The target is the eukaryotic 40S ribosomal protein S24.

Target sequence: MNDTVTVRTRKFMTNRLLQRKQMIVDVLHPGKATVPKTEIREKLAKMYKTTPDVVFVFGFKTQFGGGKTTGFGMIYDSLDYAKKNEPKYRLQRVCHSLMLIVLHD

Starting nanobody, numbered sequentially rather than by an antibody scheme: EVQLVESGGGLVQPGGSLTLSCAASGSIGILLEEAWYRQAPGKKRELVAMIDLFGVIAYMDSVKGRFTISRDNAKNSVYLQMNSLRAEDTAVYYCAAQYFEDDDFVQYWGQGTLVTVSS

Here is the predicted structure of the unmutated complex.
Amino acid sequence: MNDTVTVRTRKFMTNRLLQRKQMIVDVLHPGKATVPKTEIREKLAKMYKTTPDVVFVFGFKTQFGGGKTTGFGMIYDSLDYAKKNEPKYRLQRVCHSLMLIVLHD
Amino acid sequence: EVQLVESGGGLVQPGGSLTLSCAASGSIGILLEEAWYRQAPGKKRELVAMIDLFGVIAYMDSVKGRFTISRDNAKNSVYLQMNSLRAEDTAVYYCAAQYFEDDDFVQYWGQGTLVTVSS
């Protein structure tokens, strides 16, 4: 029985001006159909010594044959910024090819 | 593939204003961020302003309070409003956009538009 989900990152980049990190996220999940975003966020938070509240993941596509899923991750330096920009209805509306852009006051 | 086309550059006097525009076409990935860069003669290209997919905006210190970046999603365009221009703002200004595309980060650049601030 294989219960282990492995999260790996690649192409890690830091954006100092936006005070965030971005990376490509590979999820290895042999024998499982899908992995919840909450689990991916928690594993990334542990890897980068932060909390899930500032971790955002999206754009996941499962490879042909299953067992591996690849997507995009972002980690902000500050929870205060994430709270300010998180009107729940705007962050939940993600188009297939475009993300909703949240405007500042 | 994405194509970026800048416009709005020109000659302006110190203290003047200009609006730069960047129109994007042909996108197939997830837009992550858009930015304006500039390159003065003999200097390295430097980041001026940036807006990401959540609407988070950042500016380099020397332009804060004078420049404003904005995005019009309906026109798939990004703008840079430049006020209180100074001679040191003279440069070729480039629009850039970064996408998550085919499991990779891909950056696209426009051709550049010249801004000259001179008496």

All structures and binding effects here are computed predictions, not measurements.

What does Ala58Ile do to the nanobody's binding? It weakens predicted binding. Ala58, in the binder's CDR2 loop, rests against target Leu17, and with isoleucine there is no reliable model of the complex. A bulky, branched side chain may simply lack room here. The starting sequence remains the working design.

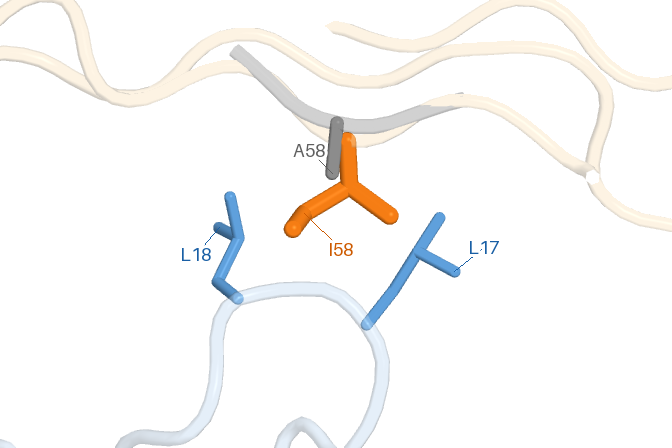
Ala58Ile is laid onto the earlier pose, with the old side chain gray, the new one orange, and target Leu17 and Leu18 blue. Dashes in these pictures mark polar contacts in a single prediction; the text follows the consensus of the predictions, so the two can differ.

Is Leu53Gly an upgrade over the working design? No, it's a predicted downgrade. Leu53 in CDR2 lies against target Phe58 and Met74, and the glycine variant cannot be placed with confidence. Glycine removes the hydrophobic side chain and loosens the backbone, either of which could account for the loss.

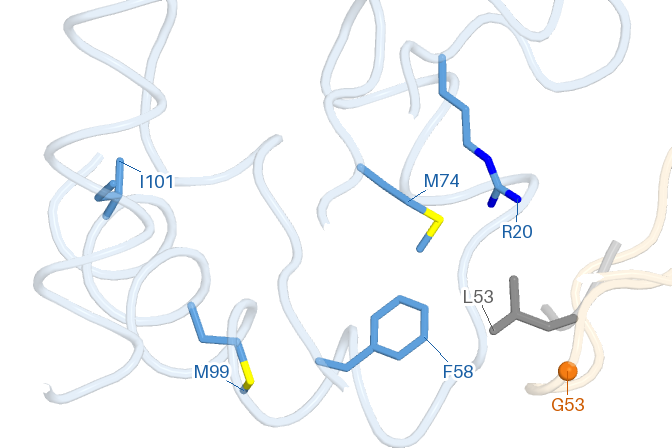
Leu53Gly is shown with target Phe58 and Met74.

What does Leu53Ile do to the strength of the complex? It is predicted to weaken it. Isoleucine is as greasy as leucine, yet no dependable pose shows it taking over the contacts with target Phe58 and Met74. It branches closer to the backbone, which suggests that shape matters here as well as hydrophobicity. Leu53 stays.

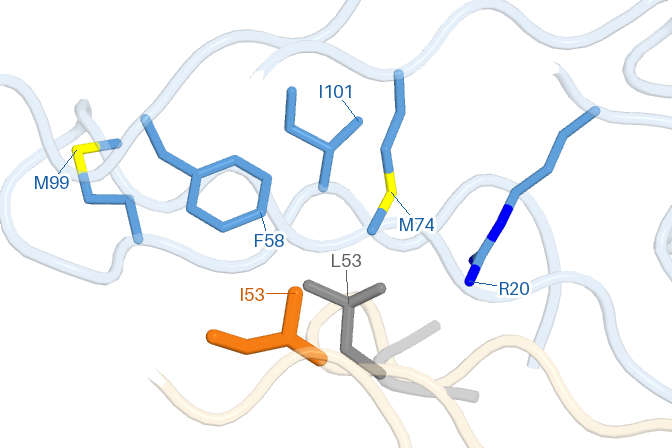
Leu53Ile is shown near target Arg20, Phe58 and Met74.

If Asp52Pro and Phe54Met went into the binder together, would the complex be more or less stable? Less stable, by the prediction. In CDR2, Asp52 forms a salt bridge with target Arg20 and a hydrogen bond with Tyr76, while Phe54 sits among target Phe56, Met74, Tyr76, Leu91 and Met99. Proline can make neither polar link, and methionine trades a rigid ring for a flexible chain. The variant's placement is uncertain, and neither replacement can be blamed alone.

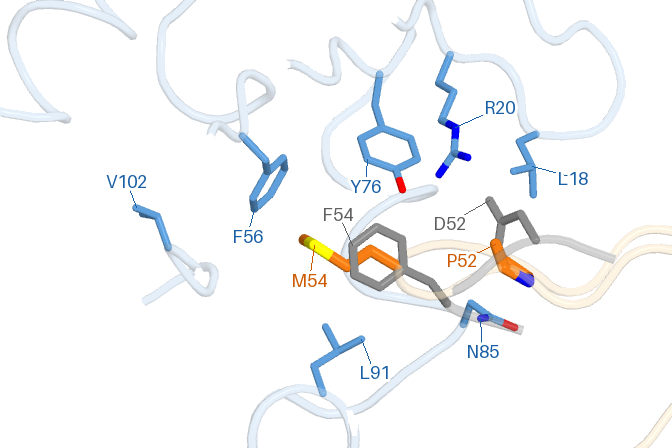
Asp52Pro and Phe54Met are shown with target Arg20, Phe56 and Tyr76.

Would Asp103Tyr disrupt binding? No, modelled binding looks undisturbed. Asp103 in CDR3 touches target Thr70. Tyrosine keeps that contact, reaches target Gln63 and adds a backbone hydrogen bond with Arg10. These extra contacts bring no clear benefit, so the working design is unchanged.

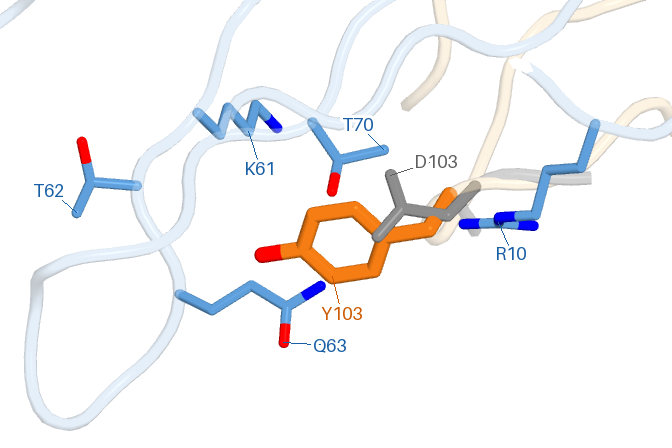
Asp103Tyr is shown with target Arg10, Gln63 and Thr70.

Is Ala58Gly a gain or a loss for binding? A gain, as predicted by the model. Where alanine presses on target Leu17, glycine only grazes Leu17 and Leu18. Less contact does not by itself explain an improvement, but dropping the methyl group may ease crowding or let the backbone settle, consistent with isoleucine's poor showing. Gly58 joins the working design.

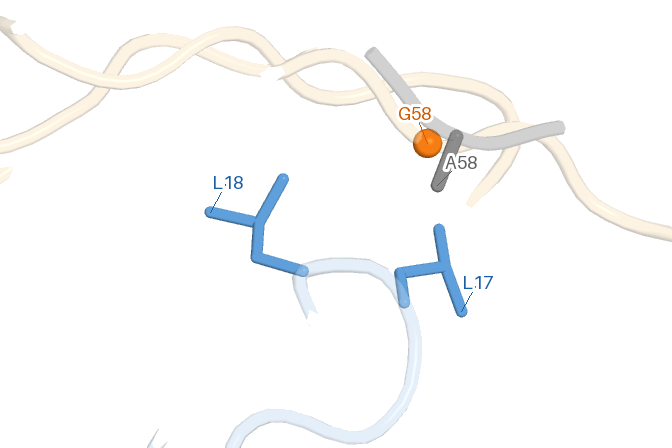
Ala58Gly is shown beside target Leu17 and Leu18.

What do Ile28Asp and Asp52Glu together do to binding? They are expected to weaken it. Ile28 in CDR1 has no lasting contact with the target, whereas Asp52 lies against target Leu18 and Arg20 and holds its polar links to Arg20 and Tyr76. Glutamate keeps the charge but may be too long for that geometry. With no trustworthy pose, and a new charge at position 28 as well, the cause stays open. Both are dropped.

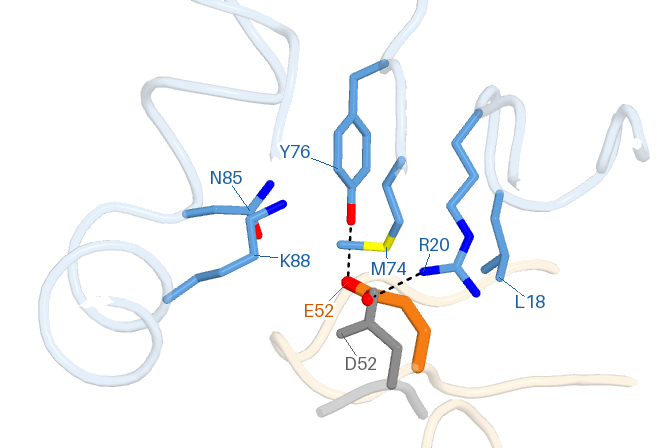
Asp52Glu is shown with target Leu18, Arg20 and Tyr76.

Is Leu32Asp an upgrade? No, it's a large predicted downgrade. Leu32 in CDR1 nestles against target Phe58 and Phe72, and the aspartate variant finds no convincing way to sit on the target. Burying a carboxylate against aromatic rings means stripping away its water for little return, a likely reason for the loss.

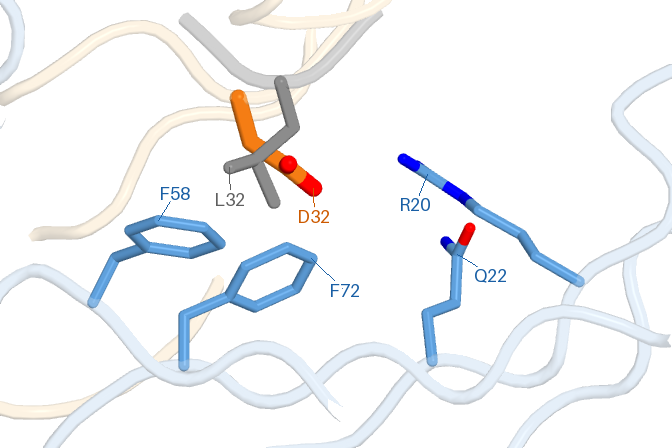
Leu32Asp is shown with target Phe58 and Phe72.

What do Phe54Leu and Asp103Asn together do to the strength of the complex? They greatly strengthen it in the prediction. In the working design, Phe54 now touches only target Met74 and Tyr76; leucine keeps both and also meets Phe56 and Phe58. Asn103 touches target Thr70 as aspartate does, but without the charge.

The binder also shifts on the target, so that its Ile30 reaches target Phe72 and its Phe105 leaves target Lys11. The smaller leucine may let CDR2 seat better, though this trial cannot divide the credit. Both replacements enter the working design.

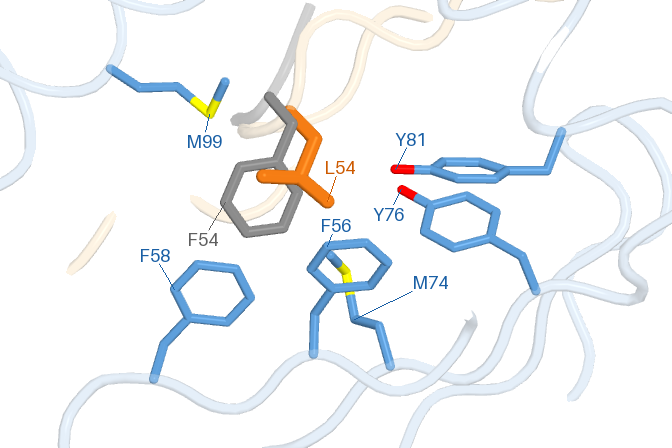
Phe54Leu is shown among target Phe56, Phe58, Met74 and Tyr76, with the old binder laid onto the new pose.

With Leu32Ile, would the complex be more or less stable? More stable, according to the computation. Leucine touches target Phe72 and Met74, while isoleucine touches just Phe72, so the contacts do not explain the gain. Branching next to the backbone might steady CDR1 while keeping the position hydrophobic. Ile32 is carried forward.

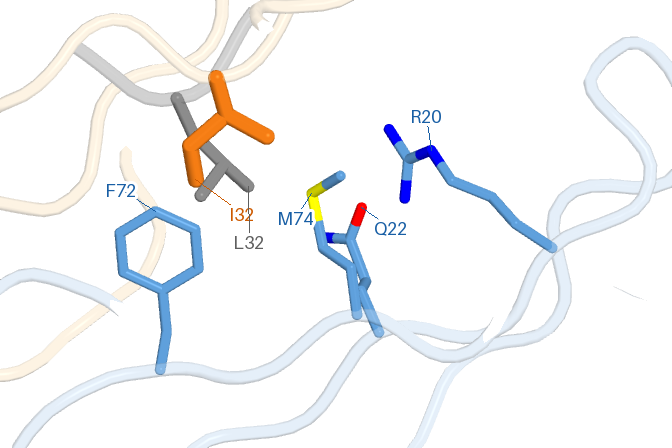
Leu32Ile is shown with target Phe72 and Met74.

Would Leu54Phe disrupt binding? Yes, predicted binding suffers. Leu54 at this point contacts target Phe56, Met74 and Tyr76, and the restored ring touches these plus Phe58. Wider contact is apparently not a better fit. Because Asn103 is held constant, this trial isolates a preference for leucine, suggesting that it supplies at least part of the earlier pair's gain. Leu54 stays.

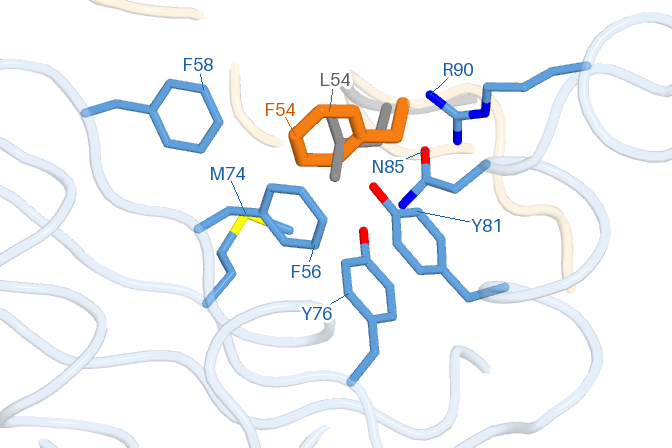
Leu54Phe is shown with target Phe56, Phe58, Met74 and Tyr76.

Is Asn103Ser a gain or a loss? Seemingly neither; the prediction is a wash. Both small polar side chains rest on target Thr70. Together with the tyrosine result, this points to a tolerant position, and the working design keeps Asn103.

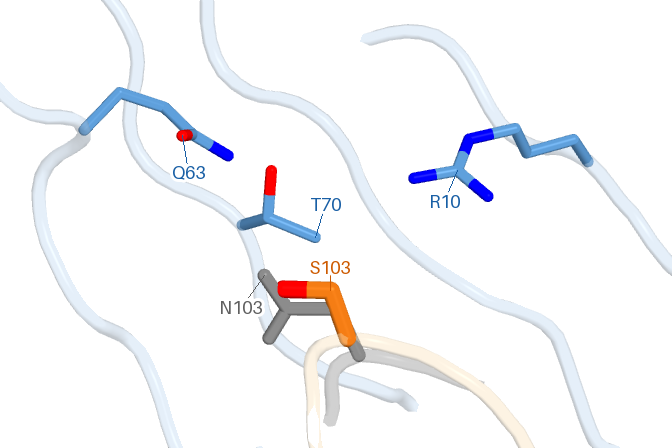
Asn103Ser is shown near target Arg10, Gln63 and Thr70.

What does Gly58Leu do to binding? It weakens computed binding. Glycine only brushes target Leu17 and Leu18. Leucine makes real contact with Leu17, but the binder's framework residue Leu47 loses its own hold on that residue. The new side chain seems to compete with an existing contact.

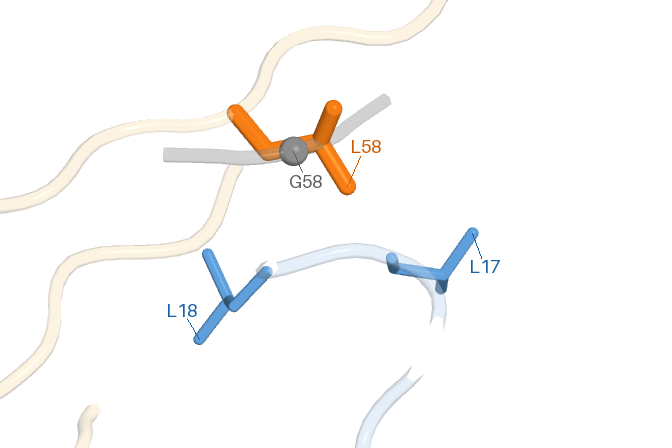
Gly58Leu is shown beside target Leu17 and Leu18.

Is Val56Ile an upgrade over the working design? No, it's predicted to be a sideways move. Val56 in CDR2 touches target Leu18, Tyr76 and Tyr81, whereas isoleucine retains only Tyr76. The site appears to accept a slightly larger hydrophobic residue without rewarding it, so Val56 remains.

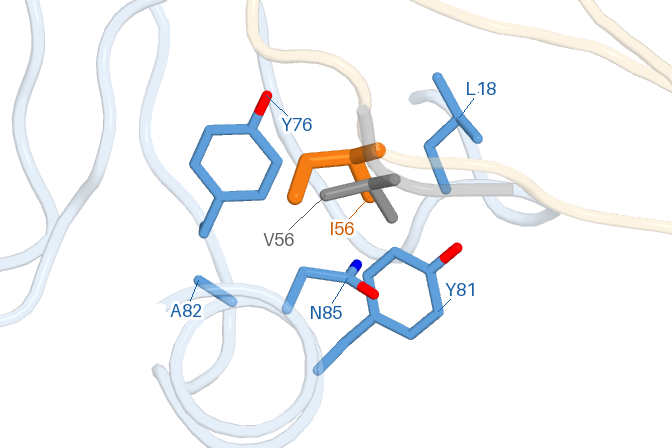
Val56Ile is shown with target Leu18, Tyr76 and Tyr81.

What does Gly58Glu do to the strength of the complex? It weakens the modelled complex. In place of glycine's light touch, glutamate lies against target Leu17, Leu18 and Tyr81 and forms a hydrogen bond with that tyrosine. The cost of bulk and charge beside the leucines probably outweighs the new bond. Gly58 stays, ahead of every larger residue tried there.

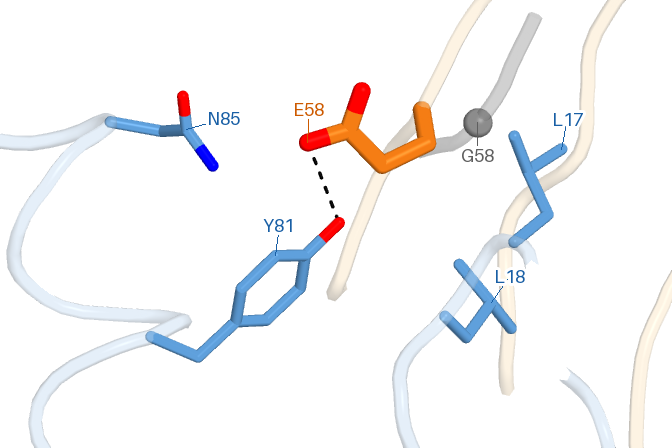
Gly58Glu is shown with target Leu17, Leu18 and Tyr81.

If Phe105Val went into the binder, would the complex be more or less stable? It is expected to be less stable. Phe105 in CDR3 spreads across target Met13, Gln22, Met23, Ile24 and Phe72, while valine reaches only Ile24 and Phe72.

Other contacts move too. Binder Asp104 stops resting against target Lys11, binder Ile30 swaps target Phe72 for Phe58, and binder Leu54 and Asn73 pick up target Leu103 and Cys95, respectively. These additions apparently cannot make up for the broad aromatic face, and Phe105 is kept.

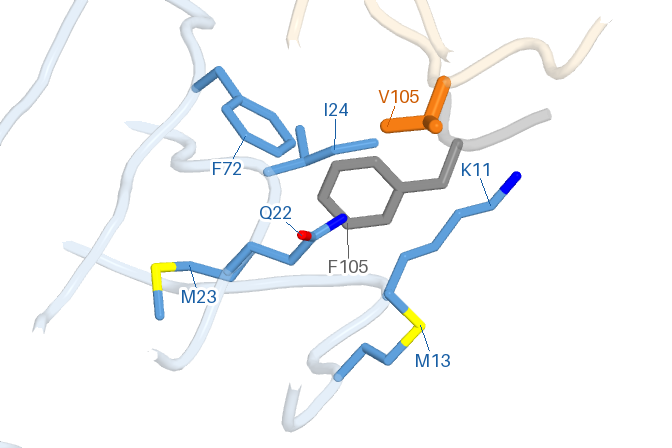
Phe105Val is shown with target Met13, Gln22, Met23, Ile24 and Phe72.

Would Ile32Val disrupt binding? No, predicted binding holds steady. Valine touches target Phe72 just as isoleucine does. Both are hydrophobic and branch next to the backbone, which fits the idea that this shape matters more than the extra carbon. The working design keeps Ile32.

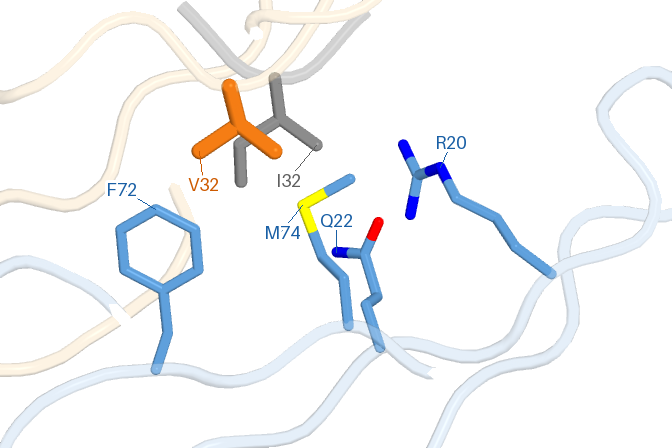
Ile32Val is shown near target Phe72 and Met74.

Is Val106Leu a gain or a loss for binding? Seemingly neither, in the prediction. Neither side chain at this CDR3 position makes steady contact with the target, which probably explains the indifference. Val106 remains.

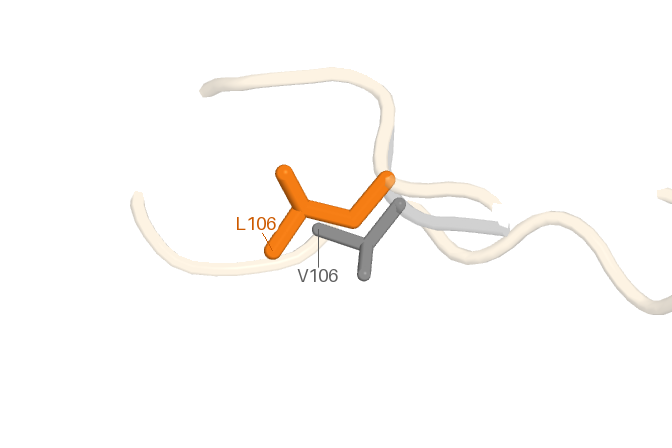
Val106Leu is shown with no target residue close enough to draw.

The best design overall carries Leu32Ile, Phe54Leu, Ala58Gly and Asp103Asn. It has a confidently modelled interface and is predicted to bind far better than the start.

Its sequence: EVQLVESGGGLVQPGGSLTLSCAASGSIGILIEEAWYRQAPGKKRELVAMIDLLGVIGYMDSVKGRFTISRDNAKNSVYLQMNSLRAEDTAVYYCAAQYFEDNDFVQYWGQGTLVTVSS

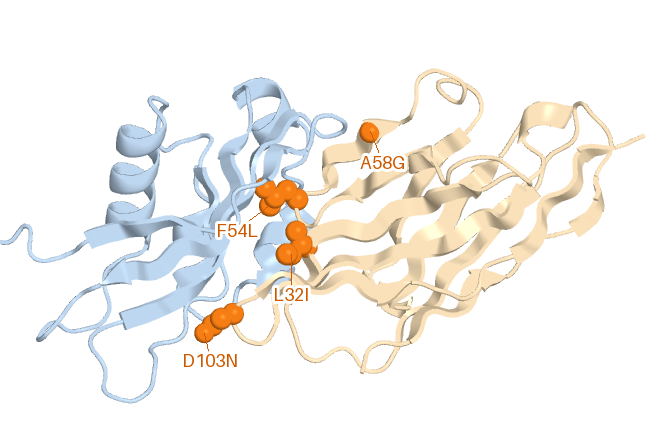
The whole final complex is shown with the target pale blue, the binder pale orange and the side chains that differ from the start as orange spheres.

For this target, the predictions favor a binder that covers the hydrophobic face of its strands with side chains of the right shape. That means leucine at binder positions 53 and 54, against target Phe56, Phe58, Met74 and Tyr76, and isoleucine or valine at 32, against target Phe72. It also means a broad phenylalanine at 105, spanning target Met13 and Gln22 through Ile24. Binder Ile30 and Phe100 add to the cover on Phe72, though neither is varied here.

Around target Leu17 and Leu18, the favored arrangement is glycine at 58, leaving the contact to hydrophobic neighbors such as binder Leu47, Met50 and Val56. Polar links complete the modelled interface: binder Glu33 and Asp52 pair with target Arg20 and hydrogen-bond to Asn15 and Tyr76 respectively, binder Asp104 pairs with Lys11, and binder Gln98 bonds to Gln22. These look worth preserving, although none is tested alone. Positions 103 and 106 appear forgiving.

The predictions argue against a negative charge at 32, bulk at 58, glycine or isoleucine at 53, phenylalanine at 54 and shrinking 105 to valine. They give no reason to chase extra contacts for their own sake, since several replacements touch more of the target and fare no better, or worse.